# A minibinder against a DUF5615 family PIN-like protein

The starting design was a 77-residue minibinder that laid its second strand along a strand of its target, a DUF5615 family PIN-like protein from the Patescibacteria group. We are dealing with computed structures and predicted binding throughout, since none of these binders was made or tested.

Target: MKFLFDENIGWRVVEFFKMQDYDIKSALDELRGESDKKILKIAYQEKRIIVTLDKDFCSFIFKDFIHCHGVILLRLSNESQENIINALKNVLENTGDELHGSFLVVNDDNVRIRKI

Starting design: PSKKTLRMMIRKIKISLRRLAKQIKILPGGKKVRIALHYFDKDGLMEIRFMNLTKKEAKKEYKYHKRELKKVKKELN

The predicted pose of the binder on its target:
């Protein structure tokens, strides 16, 4: 399973999951200054699930109908890199193939899953 | 929901049941554990809830998930 982490996801988060052998493309490292729509295009072309803090991705998918393989939207009260790591670990431990084609909204105490 | 979705629901409900059974067995009275449990709406869409439960509350959730498992198995067949 392949991911694209948007530019708001810090390097420690990217490093942690790369060390766990996840295939991650980091917008912070590799796509600096690119628009959200360009990021969506690259994620689709490379078959990557997007991980983001940006609520605009909901509108891109459900209002603008931009193609994607999946989105994990983090809506955490604490956006420290350690809390993001813990939240993503919990998501990946509690989901499987249903991540494909899904829009996940990750809150402090739940994850809600909507099909795209 | 499709048969593929119903099978996924059964797998996730069984995971929740196993987690609850383990905690009911080992959790001391009066203590809470943070546990991830799988819930489904009428259309089969999943919600994962991170709950802080006592042993008593875990037993209540176990009964709920057992009933949900029966409902989903009946719909699959």
């Amino acid at each position: 399973m392949k991911f694209l982490f948007d530019e708001n996801i810090g390097w420690r988060v990217v490093e942690f999951f790369k060390m766990q052998d996840y295939d991650i493309k980091s917008a912070l490292d590799e796509l600096r200054g690119e628009s959200d729509k360009k990021i969506l295009k690259i994620a689709y072309q490379e078959k990557r699930i997007i991980v983001t803090l940006d609520k605009d991705f909901c509108s891109f998918i459900f209002k603008d109908f931009i193609h994607c393989h999946g989105v994990i939207l983090l809506r955490l009260s604490n956006e420290s890199q350690e809390n993001i790591i813990n939240a993503l670990k919990n998501v990946l431990e509690n989901t499987g193939d249903e991540l494909h084609g899904s829009f996940l909204v990750v809150n402090d105490d739940n994850v809600r899953i909507r099909k795209i | 929901p499709s048969k593929k979705t119903l099978r996924m629901m059964i797998r996730k409900i069984k995971i929740s049941l196993r987690r609850l059974a383990k905690q009911i067995k080992i959790l001391p009275g009066g203590k809470k554990v943070r546990i991830a449990l799988h819930y489904f709406d009428k259309d089969g869409l999943m919600e994962i809830r991170f709950m802080n439960l006592t042993k008593k509350e875990a037993k209540k959730e176990y009964k709920y998930h057992k009933r949900e498992l029966k409902k989903v198995k009946k719909e699959l067949n």

On the binder's strand 2, Met46, Ile48 and Phe50 made backbone hydrogen bonds to the target's Ile113, Val111 and Asp109. Strand 1 and helix 1 also reached the target, notably at its helical residues Asn94 and Glu98. Each round swapped one binder residue in the best design so far, which we will call the reference.

## The ends of strand 2

We began with Phe50Lys. The phenylalanine had rested against the target's Asn90, Asp109, Asn110 and Val111. The predicted effect on binding was strongly negative. Lysine kept the backbone pairing and bonded to the backbone of target Asp108, but packed only on Asp109. A flexible, charged chain probably could not replace the ring's broad surface.

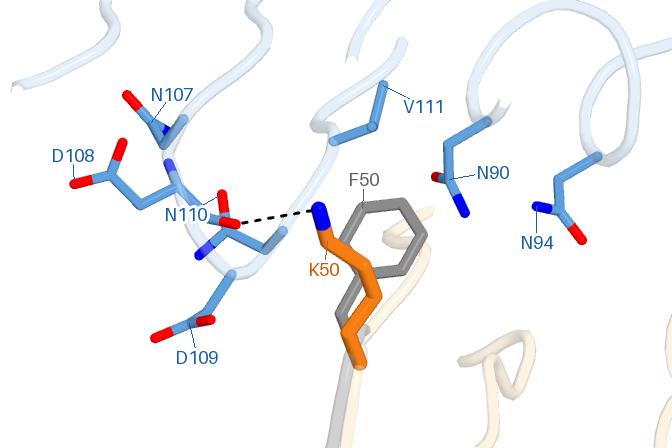
Phe50Lys near target Asn90 and Asp108 to Val111, with the old side chain gray, the new one orange and target residues blue. The close-ups each come from a single predicted structure, whose polar contacts are dashed; the text follows the consensus of the predictions, so the two can differ.

Next came Leu45Glu, at a leucine that only grazed the target's Ile113 and Lys115. Predicted binding strength was higher than for the reference. Glutamate lay against target Arg114, and the binder's Ile48 gained contact with target Ile113. A polar side chain likely suited these charged surroundings. This variant became the reference.

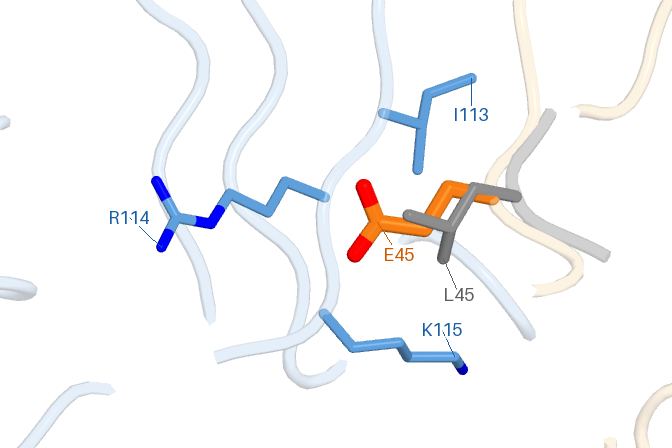
Leu45Glu beside target Ile113, Arg114 and Lys115.

## Facing the target's helix

His38Arg replaced a strand 1 histidine that hydrogen-bonded to the backbone of target Asn94. In this model, it left the binder much worse at binding. Arginine kept that bond and added salt bridges to target Asp97 and Glu98. However, the binder's Arg19 lost its bond to Asn94, and Ile48 lost its packing on target Asn94 and Val111. The new charge pairs seem to have come at the expense of the central fit.

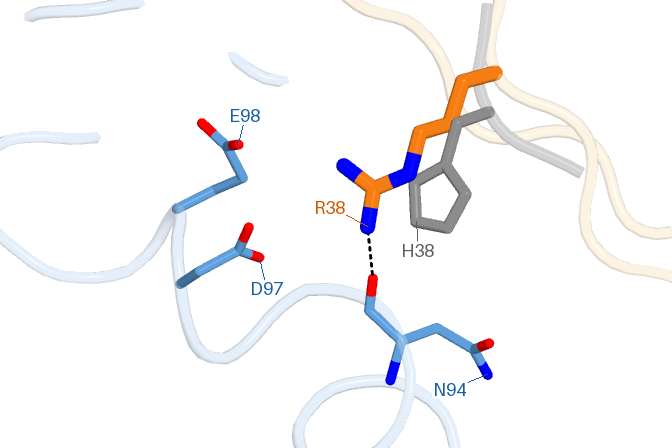
His38Arg with target Asn94, Asp97 and Glu98.

Ile48Met changed the middle of strand 2, where isoleucine touched the target's Asn94, Val111 and Ile113. Following this swap, the target was predicted to be bound far more weakly. Methionine held the backbone pairing but traded Ile113 for Thr95. Isoleucine's compact, branched shape, which favors strands, may have mattered more than hydrophobicity alone.

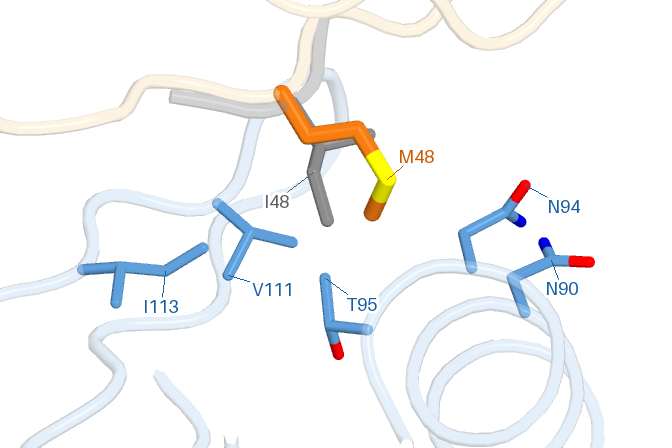
Ile48Met among target Asn94, Thr95, Val111 and Ile113.

On helix 1, Met8Tyr replaced a residue that just brushed target Glu98. The modelled variant associated less readily than the reference. Tyrosine packed on Glu98 and hydrogen-bonded to it, while the binder's His38 lost its bond to target Asn94. The bulkier side chain may have disturbed the neighboring fit.

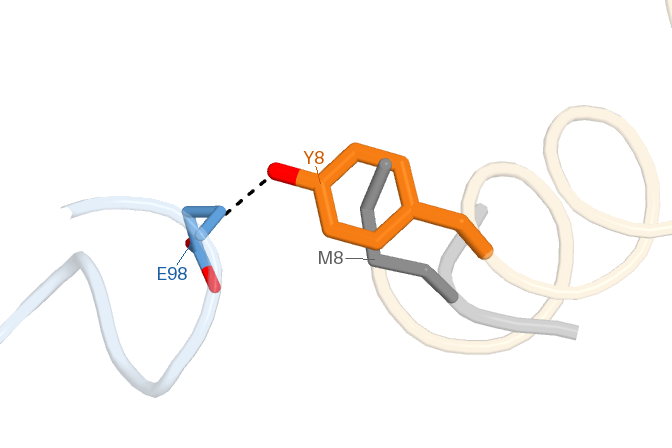
Met8Tyr beside target Glu98.

## Along the paired strands

Glu45Asn removed the charge from the residue lying against target Arg114. The computed effect on binding was roughly neutral, and the reference stayed. Asparagine only skimmed target Ile113, Arg114 and Lys115, suggesting that neither the charge nor close packing was essential here.

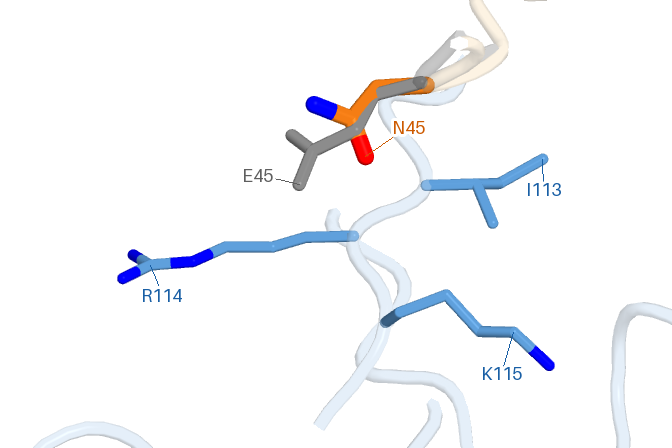
Glu45Asn near target Ile113, Arg114 and Lys115.

Phe50Leu put an aliphatic side chain where the ring had spanned target Asn90 and Asp109 to Val111. Predicted binding strength fell below that of the reference. Leucine still packed on Asn90 and Asp109, but missed Asn110 and Val111. The loss was milder than with lysine, consistent with a site that favored a broad nonpolar surface.

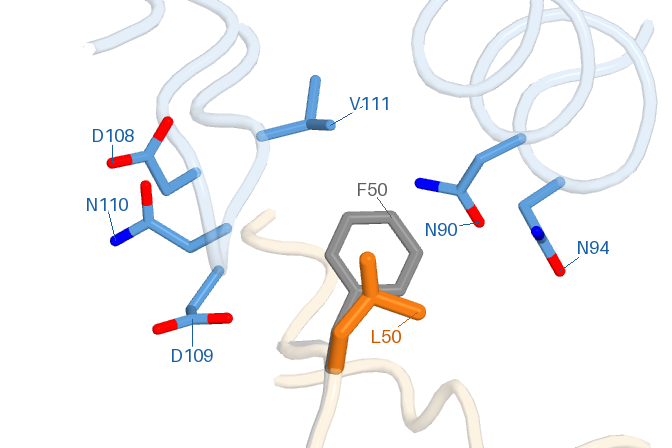
Phe50Leu near target Asn90, Asp109, Asn110 and Val111.

## Around target Asn94

His38Phe exchanged the histidine, with its bond to the backbone of target Asn94, for a nonpolar ring. In this model, the binder appeared better at binding. Phenylalanine packed on Asn94, and the binder's Lys12 now bonded to that residue's backbone. The ring probably supplied a flat packing surface while lysine took over the polar role. The swap joined Glu45 in the new reference.

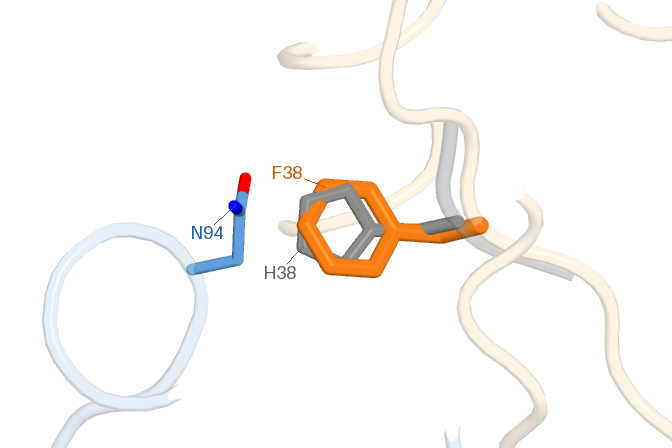
His38Phe beside target Asn94.

Lys12Glu reversed the charge of that helix 1 lysine, which also formed a salt bridge with target Glu98. After this swap, much poorer binding was expected. Glutamate made no lasting contact with the target. It could not donate the hydrogen bond, and Glu98 presumably repelled it.

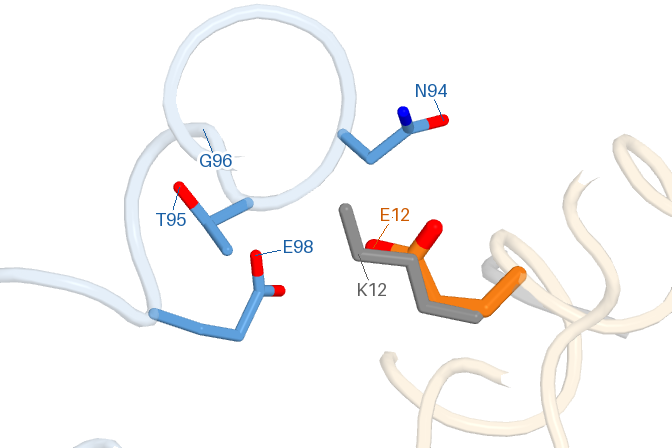
Lys12Glu near target Asn94, Thr95, Gly96 and Glu98.

## Beside the target's arginines

Glu47Lys reversed a charge on strand 2, where glutamate hydrogen-bonded to target Asn110 and packed on it and Arg112. This variant was predicted to associate less readily. Lysine retained the packing but lost the hydrogen bond, and a positive charge beside Arg112 was probably unfavorable.

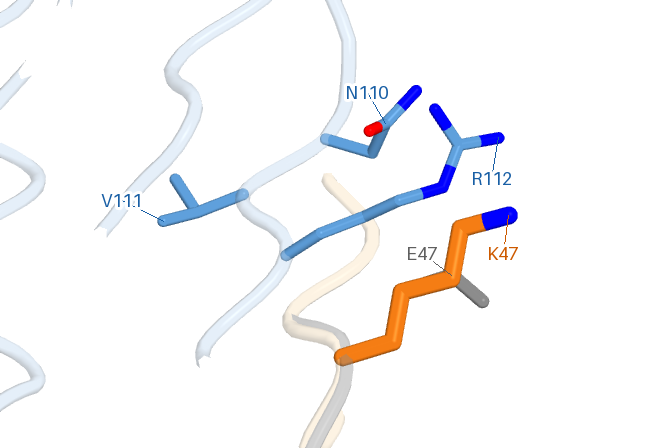
Glu47Lys across from target Asn110, Val111 and Arg112.

Glu45Ile placed a branched hydrocarbon where glutamate had met target Arg114. The predicted effect on binding was negative. Isoleucine made only glancing contact with target Ile113, and the binder's Ile48 lost its packing there. This resembled the original leucine, again suggesting that nonpolar residues fitted poorly.

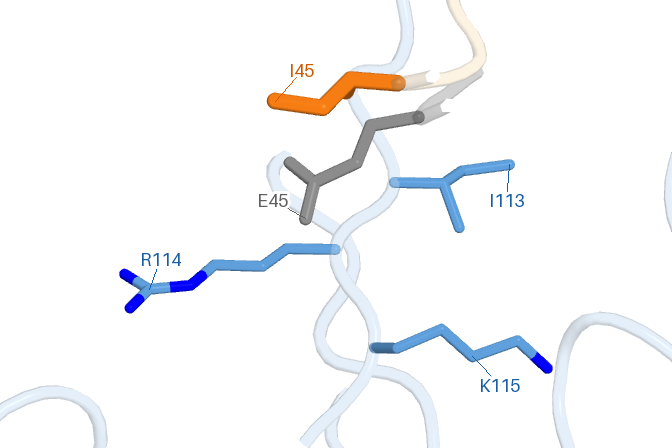
Glu45Ile near target Ile113, Arg114 and Lys115.

Glu45Gln kept the length of the side chain against target Arg114 but removed its charge. Computed binding strength seemed level with the reference, which was retained. Glutamine hydrogen-bonded to the backbone of target Lys115 instead. As with asparagine, polarity appeared sufficient.

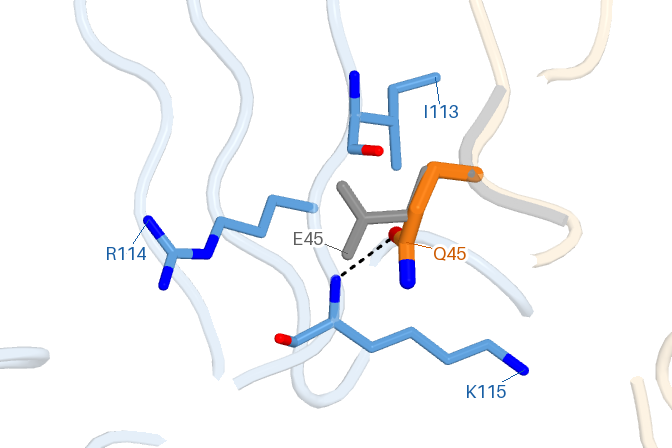
Glu45Gln with target Ile113, Arg114 and Lys115.

## Strand 1 and the neighboring strand

Phe38Leu replaced the ring packed on target Asn94 with a smaller hydrophobic group. In the model, this left the binder far worse at binding. Leucine found no stable contact. The binder's Lys12 lost its bond to Asn94, despite gaining a salt bridge to target Asp97, and Ile48 came off target Val111. Taken with histidine and arginine, this suggested that position 38 needed a flat ring.

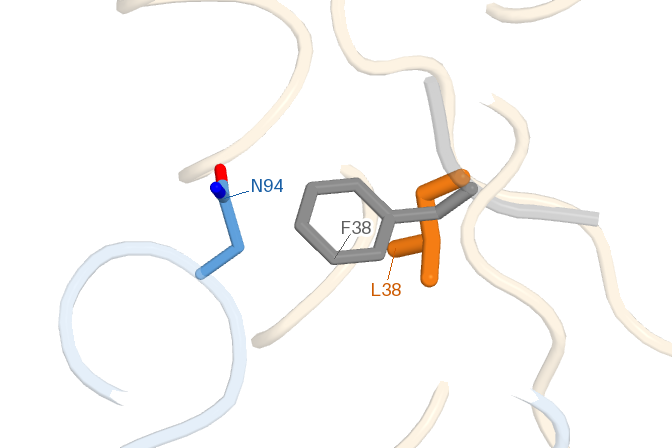
Phe38Leu beside target Asn94.

Met46Phe enlarged a strand 2 residue that rested on target Glu98 and Ile113. With this swap, the target was predicted to be bound less well. Phenylalanine kept the same partners and backbone bond, so the contacts did not explain the loss. Methionine's flexibility may have allowed a closer fit.

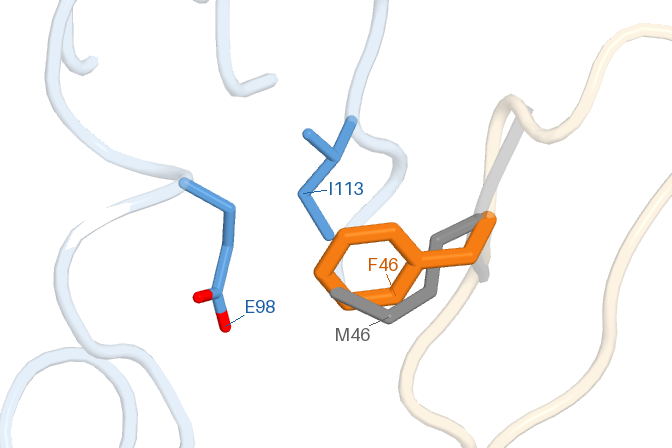
Met46Phe against target Glu98 and Ile113.

Arg34Lys shortened a strand 1 residue that formed a salt bridge with target Asp109 and bonded to the backbone of Asp108. The modelled variant associated about as readily as the reference, and arginine stayed. Lysine held neither contact, so these loop interactions probably contributed little, perhaps because water competed for them.

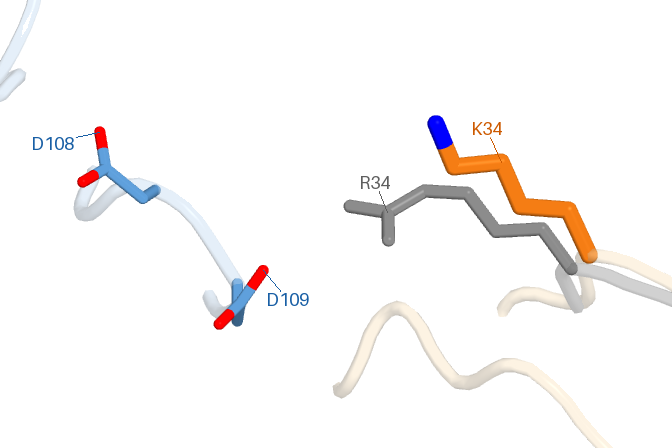
Arg34Lys near target Asp108 and Asp109.

## Side chains and backbone of strand 2

Arg49Met removed a charge that lay only loosely near target Asp109 and Asn110. Its computed effect on binding was negative. Methionine touched the same residues just as lightly, leaving no clear explanation in the contacts. A longer-range attraction to Asp109 may have been lost.

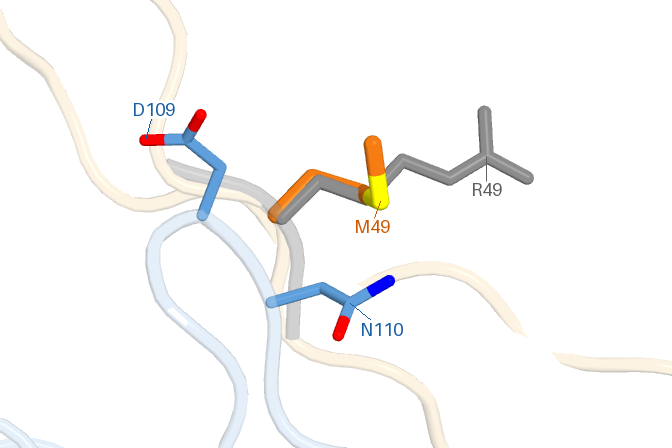
Arg49Met near target Asp109 and Asn110.

Glu45Asp shortened the acid lying against target Arg114. Predicted binding strength was about level with the reference, so glutamate remained. Aspartate also packed on Arg114, suggesting that this position tolerated different lengths of polar side chain.

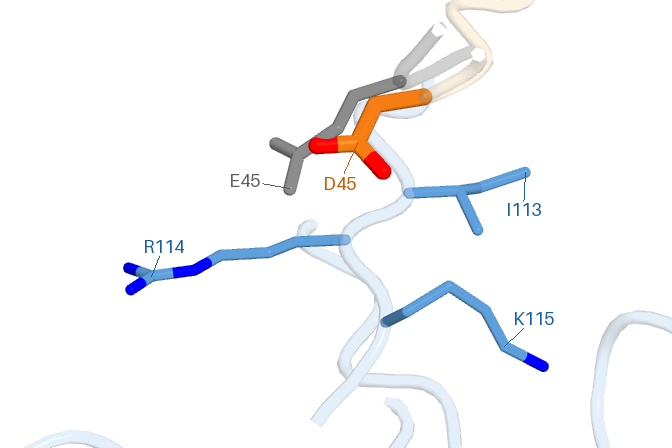
Glu45Asp beside target Ile113, Arg114 and Lys115.

Ile48Pro replaced the residue that packed on target Asn94, Val111 and Ile113 and paired with Val111's backbone. In this model, the binder appeared far worse at binding, and it could not be placed reliably on the target. Proline lacks the backbone NH used in strand pairing and bends strands, which probably disrupted the interface.

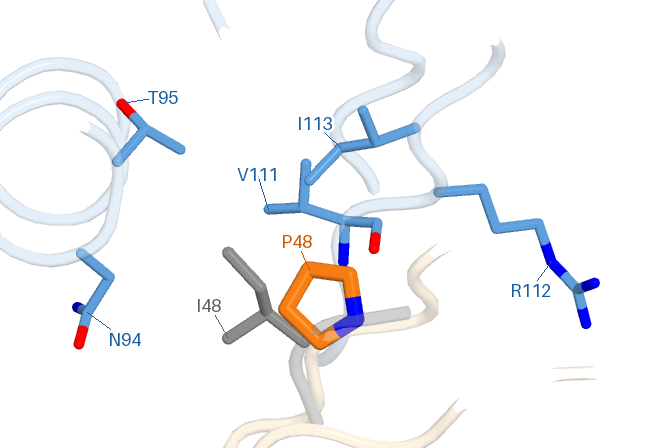
Ile48Pro overlaid on the reference's pose, with target Asn94, Thr95 and Val111 to Ile113.

## What this target wants from a binder

The best design carried Leu45Glu and His38Phe. It was predicted to bind far better than the start, with a confidently modelled interface.

Final design: PSKKTLRMMIRKIKISLRRLAKQIKILPGGKKVRIALFYFDKDGEMEIRFMNLTKKEAKKEYKYHKRELKKVKKELN

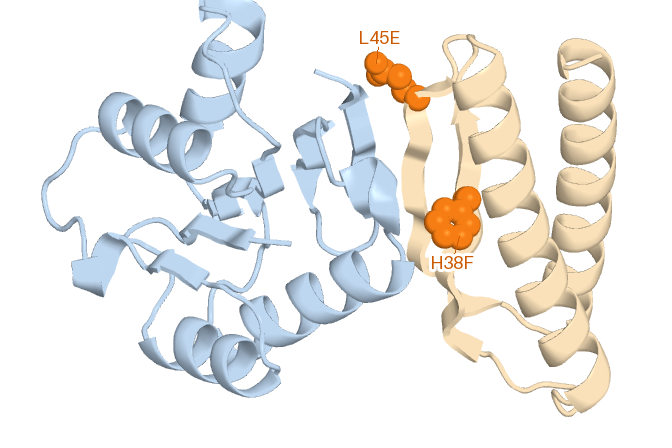
The final complex, with the target pale blue, the binder pale orange and the changed side chains as orange spheres.

The predictions favored a regular binder strand paired with the target's Asp109, Val111 and Ile113. Along it, they preferred flexible methionine at 46, branched isoleucine at 48 and a broad aromatic ring at 50. Against the target's helix, they favored phenylalanine at binder position 38, on Asn94, and a positive hydrogen-bond donor at 12, reaching Asn94 and Glu98.

Among the binder's other positions, 45 did best with a polar residue, acidic or neutral. Glutamate was preferred at 47 and arginine at 49, while 34 accepted either arginine or lysine.

The predictions argued against proline in the paired strand, charge reversal at 12 or 47, hydrophobic residues at 45, bulky rings at 8 or 46, and giving up the rings at 38 or 50. New salt bridges did not rescue variants that lost the packing around the target's Asn94 and Val111.